Side-chain replacements in an antibody Fv modelled against a bacterial nucleotidyltransferase domain

The target, a bacterial polymerase beta nucleotidyltransferase domain-containing protein: MQIRERDLKILQAIFSRFASVRRVLLFGSRATGTARRASDIDLAVVAPEMSPSEWTELAEQVEESSIIYRIDLVRLDTLPEGTLKEYILREGIPIYQAGES

The starting Fv: VH: EVQLQESGPSLVKPSQTLSLTCSVTGDSVARDSWSWIRKFPGNKLEYMGYIDDEGDTYYHPSLKSRISITRDTSKNQHYLQLSSVTTEDTATYYCANGSLRYWGEGTLVTVSA VL: DIVLTQSPATLSVTPGDSVSLSCRASQSVIYRLHWYQQKSHESPRLLIKYIVIRMSGIPSRFSGSGSGTDFTLSINSVETEDFGMYFCQQSKELPLTFGGGTKLEIK

Predicted structure:
Amino acid sequence: MQIRERDLKILQAIFSRFASVRRVLLFGSRATGTARRASDIDLAVVAPEMSPSEWTELAEQVEESSIIYRIDLVRLDTLPEGTLKEYILREGIPIYQAGES
Amino acid sequence: EVQLQESGPSLVKPSQTLSLTCSVTGDSVARDSWSWIRKFPGNKLEYMGYIDDEGDTYYHPSLKSRISITRDTSKNQHYLQLSSVTTEDTATYYCANGSLRYWGEGTLVTVSA
Amino acid sequence: DIVLTQSPATLSVTPGDSVSLSCRASQSVIYRLHWYQQKSHESPRLLIKYIVIRMSGIPSRFSGSGSGTDFTLSINSVETEDFGMYFCQQSKELPLTFGGGTKLEIK
Repeated sequence: MQIRERDLKILQAIFSRFASVRRVLLFGSRATGTARRASDIDLAVVAPEMSPSEWTELAEQVEESSIIYRIDLVRLDTLPEGTLKEYILREGIPIYQAGES
Repeated sequence: EVQLQESGPSLVKPSQTLSLTCSVTGDSVARDSWSWIRKFPGNKLEYMGYIDDEGDTYYHPSLKSRISITRDTSKNQHYLQLSSVTTEDTATYYCANGSLRYWGEGTLVTVSA
Repeated sequence: DIVLTQSPATLSVTPGDSVSLSCRASQSVIYRLHWYQQKSHESPRLLIKYIVIRMSGIPSRFSGSGSGTDFTLSINSVETEDFGMYFCQQSKELPLTFGGGTKLEIK
């Protein structure tokens, strides 16, 4: 995993507060093993029913977290069909899954 | 917001060492990778290299014998040194963060006798 | 090194025209292809990352498409502030490389 375990736990705790988040996938340089240590963290959020206000709250909680690296949240459901979306779904590394507890 | 600003001499003589400073505000140099890019006359962009958050470096193979990228976290700055310059090193030099999202304003360096 | 070839070298258009700028990679960059704009006397500005993701503050008239080795930046209804240089850049492998650029200029 190309994310520090401490940061991963922080992110998972944030995502778990939003019932509309179904899963989160890591993509970009950290997912493909070409990351520099301080590379941005690119996360694709699967949340087809999330409202715009919930999205804003999620983004704020991620921004206000203690994680020192830059995190770019992308909403997978709004990406155009094509190569990026296909690769995220096929090759993205799951870091969060809404599930049974 | 992250802001970057290059500083250094605008004129350097052949065979000398080009030295540039990038000053960073709005973020800590210790928390990102920091890159140097140059743009030659004719609009060709060349990625020169980076220094990462642990101080490890990458250098473009064509520059590897002449380039040094360093940082000073207490001053929140990172530096480019390019030795043994020729007129072919005349370019606008940019500093940027590691993802090349934030760029400095650029500084033109002319290498001329 | 991955070579990025942009075409055309120059596009002369009237404001209101729609245009497409091409970038071809010498080998697959998967989705690691990005687009920058550079106006006179300014630094490069990241417009689009990962083929299609428009950066905050970038007008919706800019869009990206493509896959693997062939990529397009589209500008619908060019505005006067859009004239300048456009570069593609790959981040699939080091060294990072840029295309030679397309100059968008007024006809």

The site combined loops, strands and helices. The heavy chain met the target's loops at Arg36 to Asp40 and Ile68 to Arg70. The light chain covered loop residues Phe27 and Gly28, strand residues Asp42, Asp72 and Val74, and a helical patch of Thr83, Leu84 and Tyr87.

All structures here were computed, and each change's effect was inferred from the predicted interface, with nothing measured. Antibody residues are marked heavy or light and numbered sequentially along each chain; unmarked residues are the target's. Each variant was built on the baseline, the best design up to that point, and compared with it.

1. We begin with heavy R31V and light I30Q, which together raised predicted affinity. Heavy Val31 lay against Ile68, as the arginine had, and light Gln30 took over the contact with Tyr87. A compact hydrophobic side chain may have suited Ile68, but the partners were unchanged and two light-chain contacts elsewhere disappeared, so the cause was unclear. Both replacements entered the baseline.

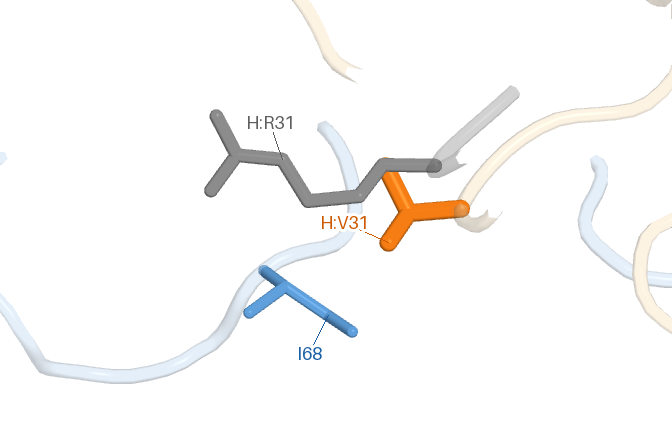
Heavy R31V beside Ile68, with the old side chain gray, the new one orange and target residues blue. In every panel, a dashed line is a polar contact in that particular model; the text follows the consensus of the predictions, so the two can differ.

2. With heavy S99D alone, predicted binding was stronger. In CDR-H3, the serine had hydrogen-bonded to Asp40; the aspartate rested against Ser39 and Asp40 and bonded to the latter's backbone. Heavy Val31 also gained Tyr69. These gains apparently outweighed bringing two negative charges together, and the replacement was kept.

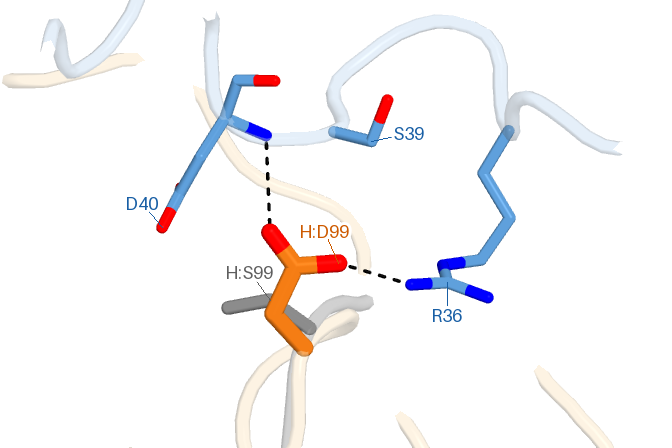
Heavy S99D with Arg36, Ser39 and Asp40.

3. Light Y50V came with light L96G, and predicted affinity fell sharply. Light Tyr50, in CDR-L2, had fitted against Phe27, Gly28 and Leu84 while hydrogen-bonding to Asp42. Light Leu96 had no consistent target contact. The variant could not be placed reliably, so any explanation is tentative: valine lacks tyrosine's reach and hydroxyl, and glycine may have loosened CDR-L3. Neither was retained.

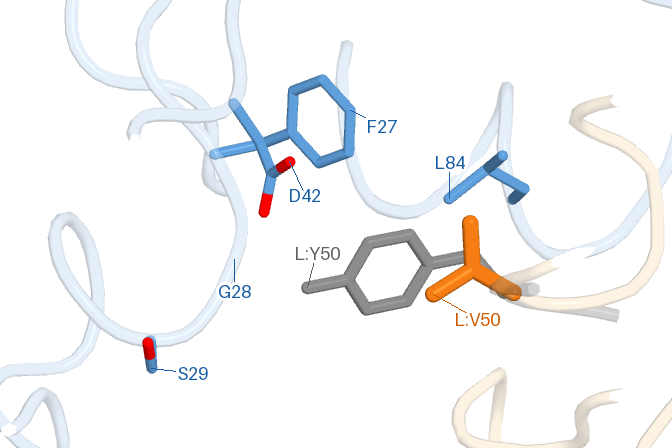
Light Y50V with Phe27, Gly28, Ser29, Asp42 and Leu84.

4. Heavy E54Y and light Y31E were predicted to weaken binding greatly. Heavy Glu54 had formed a salt bridge with Arg37. Light Tyr31 had touched Phe27, Leu84 and Tyr87 and bonded to the Gly28 backbone. No dependable complex emerged, though a carboxylate would plausibly sit poorly on that largely hydrophobic patch. The baseline stood.

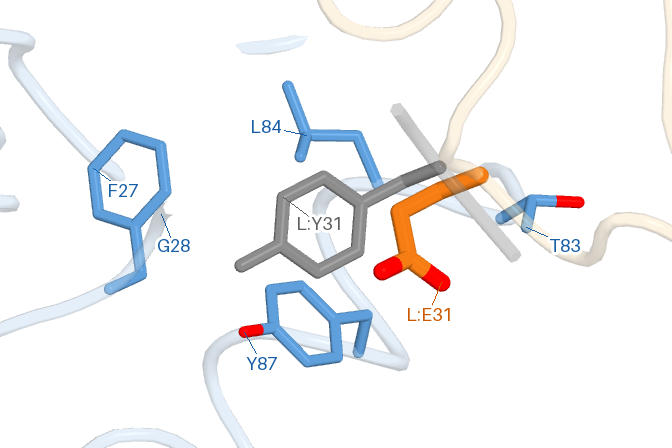
Light Y31E with Phe27, Gly28, Thr83, Leu84 and Tyr87.

5. For heavy S33E with heavy Y102W, predicted affinity was lower. Heavy Ser33 had only grazed Ala38, whereas the glutamate contacted it and formed a salt bridge with Arg36. Heavy Trp102 lay against Arg70, like the tyrosine before it. The contacts did not explain the decline, and both replacements were dropped.

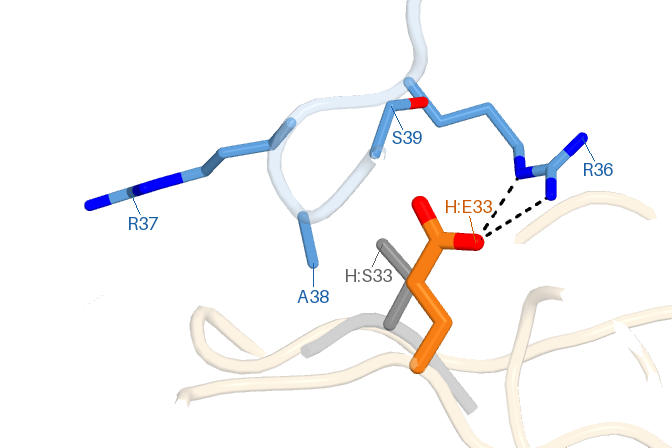
Heavy S33E with Arg36, Arg37, Ala38 and Ser39.

6. Pairing heavy S28R with light Y50R made predicted binding weaker. Heavy Arg28 reached Glu63, where the serine had merely brushed Arg70. Light Arg50 formed salt bridges with Asp42 and Asp72 but gave up the tyrosine's contact with Gly28. Heavy Asp99 also lost its backbone bond to Asp40. The new charge pairs seemingly could not repay the disturbed fit, so the baseline remained.

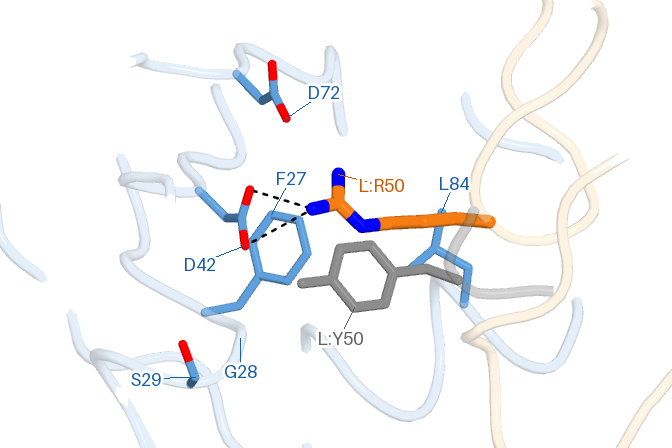
Light Y50R with Phe27, Gly28, Ser29, Asp42, Asp72 and Leu84.

7. After heavy R101Y, predicted affinity fell steeply. The CDR-H3 arginine had bridged to both Asp40 and Asp72, while the tyrosine simply leaned on Arg70. The salt bridge from heavy Asp32 to Arg70 also vanished. Because this replacement came alone, it suggested that the acidic pair needed a positive partner here. The arginine stayed.

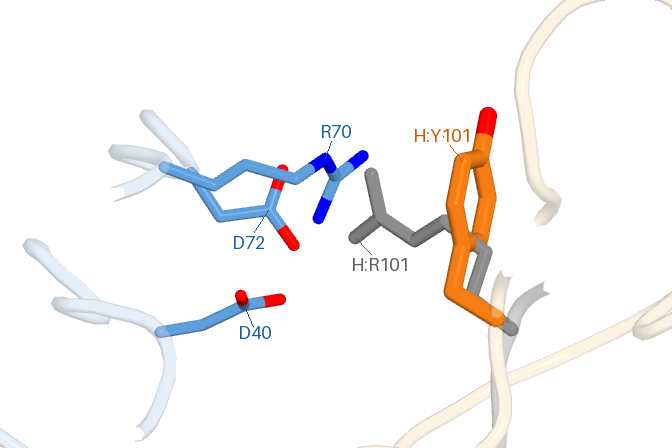
Heavy R101Y with Asp40, Arg70 and Asp72.

8. Heavy D53E and light Y50M gave much weaker predicted binding. Heavy Glu53 kept the aspartate's contact with Ala38 and added a bond to its backbone and a contact with Arg37. Light Met50 still touched Phe27 and Leu84 but lost Gly28 and Asp42. Hydrophobic bulk may have supplied only part of what tyrosine offered, although the two replacements were not separated. Both were discarded.

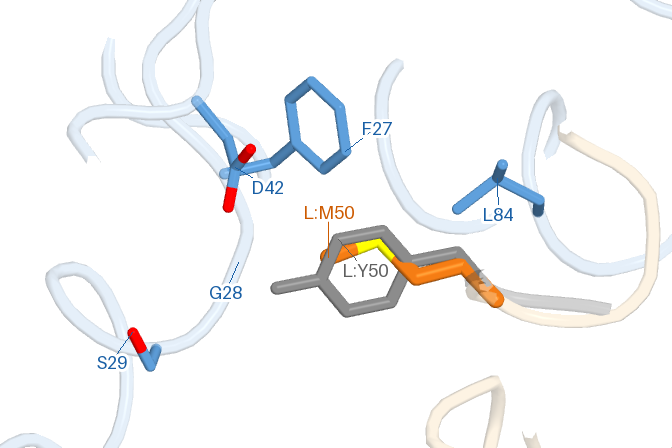
Light Y50M with Phe27, Gly28, Ser29, Asp42 and Leu84.

9. With heavy V31R and light Y31F, predicted affinity was far lower. The restored heavy Arg31 touched Ile68 but lacked the valine's backbone hydrogen bond there and its contact with Tyr69. Light Phe31 kept Leu84 and Tyr87 but lost Phe27 and, having no hydroxyl, the bond to Gly28. Either replacement could have contributed, and neither went forward.

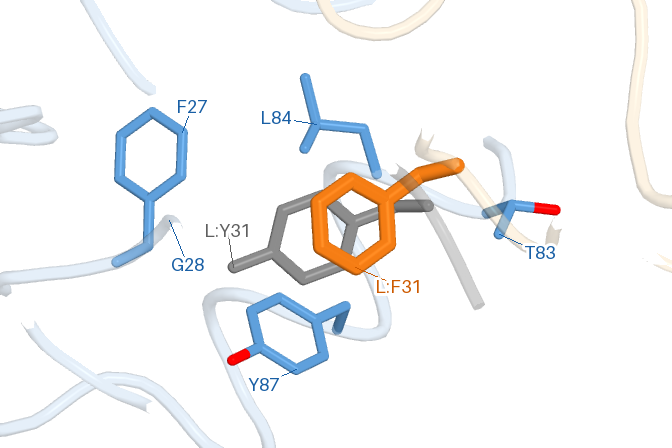
Light Y31F with Phe27, Gly28, Thr83, Leu84 and Tyr87.

10. Heavy A30T left predicted affinity essentially unchanged. The CDR-H1 alanine had touched Arg70, and threonine touched Tyr69 as well. That extra contact apparently counted for little, and alanine remained in the baseline.

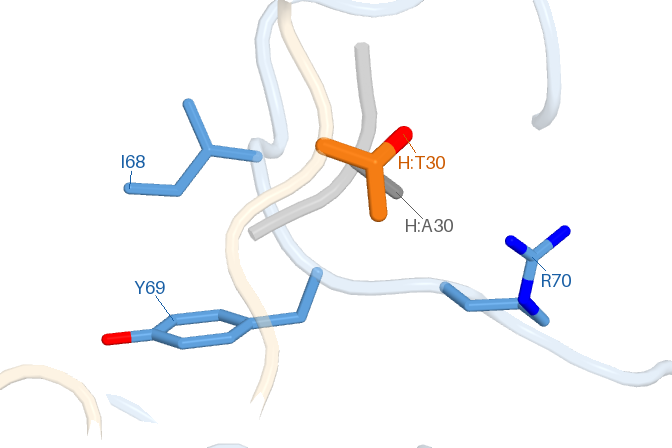
Heavy A30T with Ile68, Tyr69 and Arg70.

11. Heavy E54D together with light R32L was predicted to strengthen binding. Heavy Asp54 stayed against Arg37 without the glutamate's salt bridge, and light Leu32 stayed against Thr32 without the arginine's bond to the Gly28 backbone. Nearby, heavy Ser33 gained a hydrogen bond to Arg36, and heavy Asp52 one to the Arg37 backbone. The benefit may have come from these neighbours settling against the loop. This pair became part of the baseline.

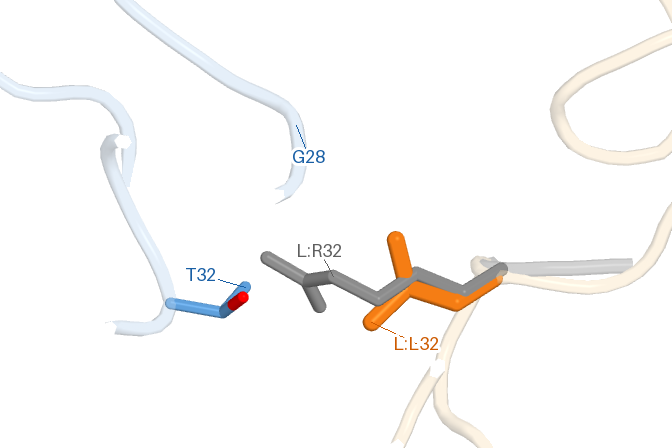
Light R32L with Gly28 and Thr32.

12. Under heavy A30S, predicted binding was about the same. Serine touched Arg70 just as alanine had. As with threonine, a small hydroxyl-bearing side chain seemed tolerated without adding anything, so the baseline held.

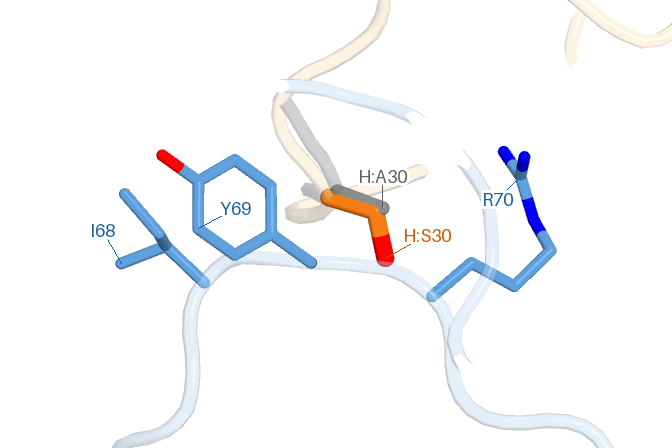
Heavy A30S with Ile68, Tyr69 and Arg70.

13. Heavy V31S and light L32K lowered predicted affinity. Heavy Ser31 still touched Ile68 but lost the backbone bond and Tyr69, echoing arginine at this position. Light Lys32 hydrogen-bonded to Thr32, where leucine had made a plain contact. Valine's branched shape may have seated CDR-H1 better, though the lysine could also have mattered. Both were set aside.

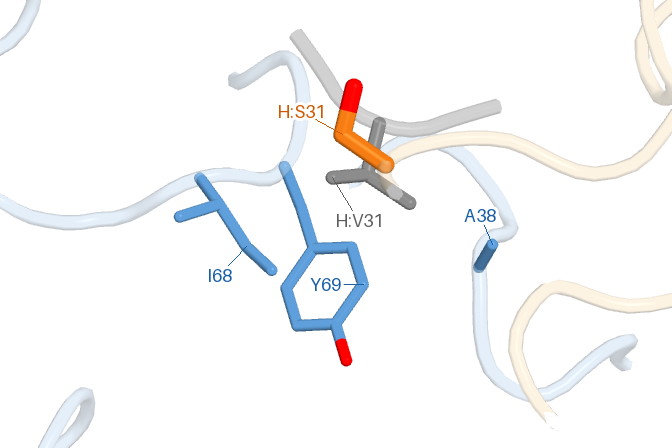
Heavy V31S with Ala38, Ile68 and Tyr69.

14. Light Y50W, on its own, made predicted binding far weaker. Tryptophan contacted Phe27, Asp42, Asp72 and Leu84 but lost Gly28 and the hydrogen bond to Asp42. Heavy Val31 also lost its backbone bond to Ile68, suggesting that the larger ring shifted the whole Fv. Aromatic character alone seemed insufficient, and tyrosine was retained.

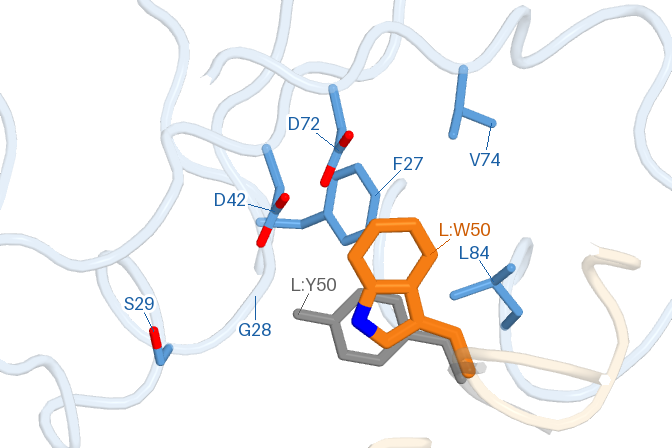
Light Y50W with Phe27, Gly28, Ser29, Asp42, Asp72, Val74 and Leu84.

15. When heavy A30D accompanied light Y31F, predicted affinity fell. Heavy Asp30 touched Arg70, like alanine, without forming a salt bridge. Light Phe31 kept Phe27, Leu84 and Tyr87 but again lost Gly28, and heavy Gly98 and heavy Asp99 lost their bonds to Arg36. The missing hydroxyl was a plausible cause, though it was never tested alone. The baseline was unchanged.

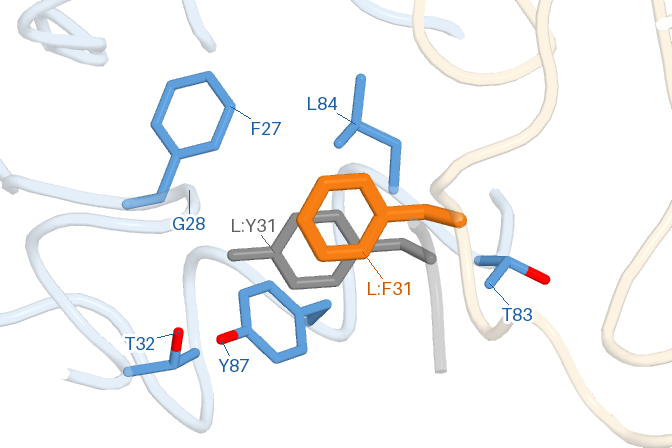
Light Y31F with Phe27, Gly28, Thr32, Thr83, Leu84 and Tyr87.

16. Heavy S33R with light I53V brought a large fall in predicted affinity. Heavy Arg33 gave up the serine's hydrogen bond to Arg36 and only skimmed that positively charged loop. Light Val53 kept Val74 but no longer reached Leu79 or Leu84 as isoleucine had. Charge repulsion, poorer hydrophobic filling or both may have been responsible, and neither replacement was kept.

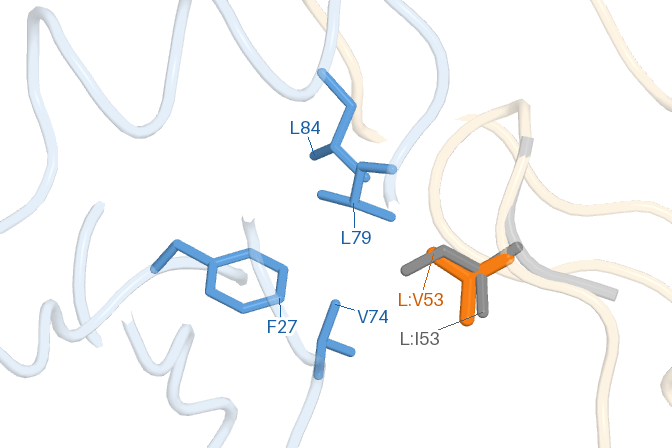
Light I53V with Phe27, Val74, Leu79 and Leu84.

The best design overall was variant 11, carrying heavy R31V, E54D and S99D with light I30Q and R32L. Its interface was modelled with confidence, and its predicted binding was far stronger than the starting Fv's.

Its sequence: VH: EVQLQESGPSLVKPSQTLSLTCSVTGDSVAVDSWSWIRKFPGNKLEYMGYIDDDGDTYYHPSLKSRISITRDTSKNQHYLQLSSVTTEDTATYYCANGDLRYWGEGTLVTVSA VL: DIVLTQSPATLSVTPGDSVSLSCRASQSVQYLLHWYQQKSHESPRLLIKYIVIRMSGIPSRFSGSGSGTDFTLSINSVETEDFGMYFCQQSKELPLTFGGGTKLEIK

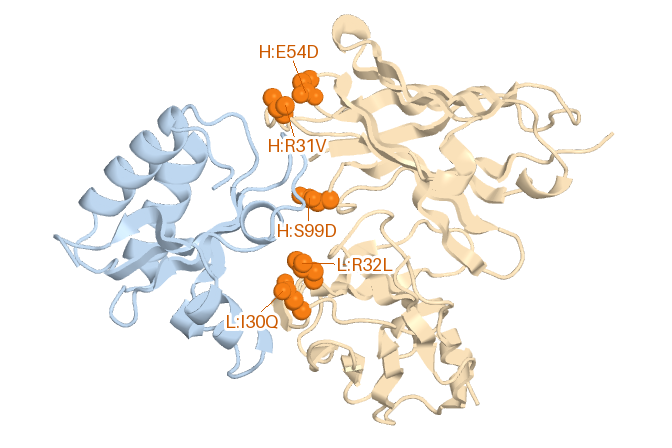
The whole final complex, with the target pale blue, the binder pale orange and side chains that differ from the start as orange spheres.

So what did this target want? On the light chain, the predictions favored tyrosines at 31 and 50, with their rings against Phe27 and Leu84 and hydrogen bonds to the Gly28 backbone and Asp42, respectively. Light Ile53 filled the hydrophobic patch at Val74, Leu79 and Leu84. The target's aspartates suited positive partners: light Lys49 for Asp42 and Asp72, and heavy Arg101 for Asp40 and Asp72.

Elsewhere on the heavy chain, the predictions favored aspartates at 52 to 54 and 99 around Arg36 and Arg37, an aspartate at 32 for Arg70, valine at 31 against Ile68 and Tyr69, and a small serine at 33. Heavy position 30 accepted alanine, serine or threonine. The predictions argued against replacing either light-chain tyrosine, removing the charge at heavy 101, or putting long charged side chains at heavy 33, although many of those replacements were seen only in pairs. An added salt bridge was not enough by itself to raise predicted affinity.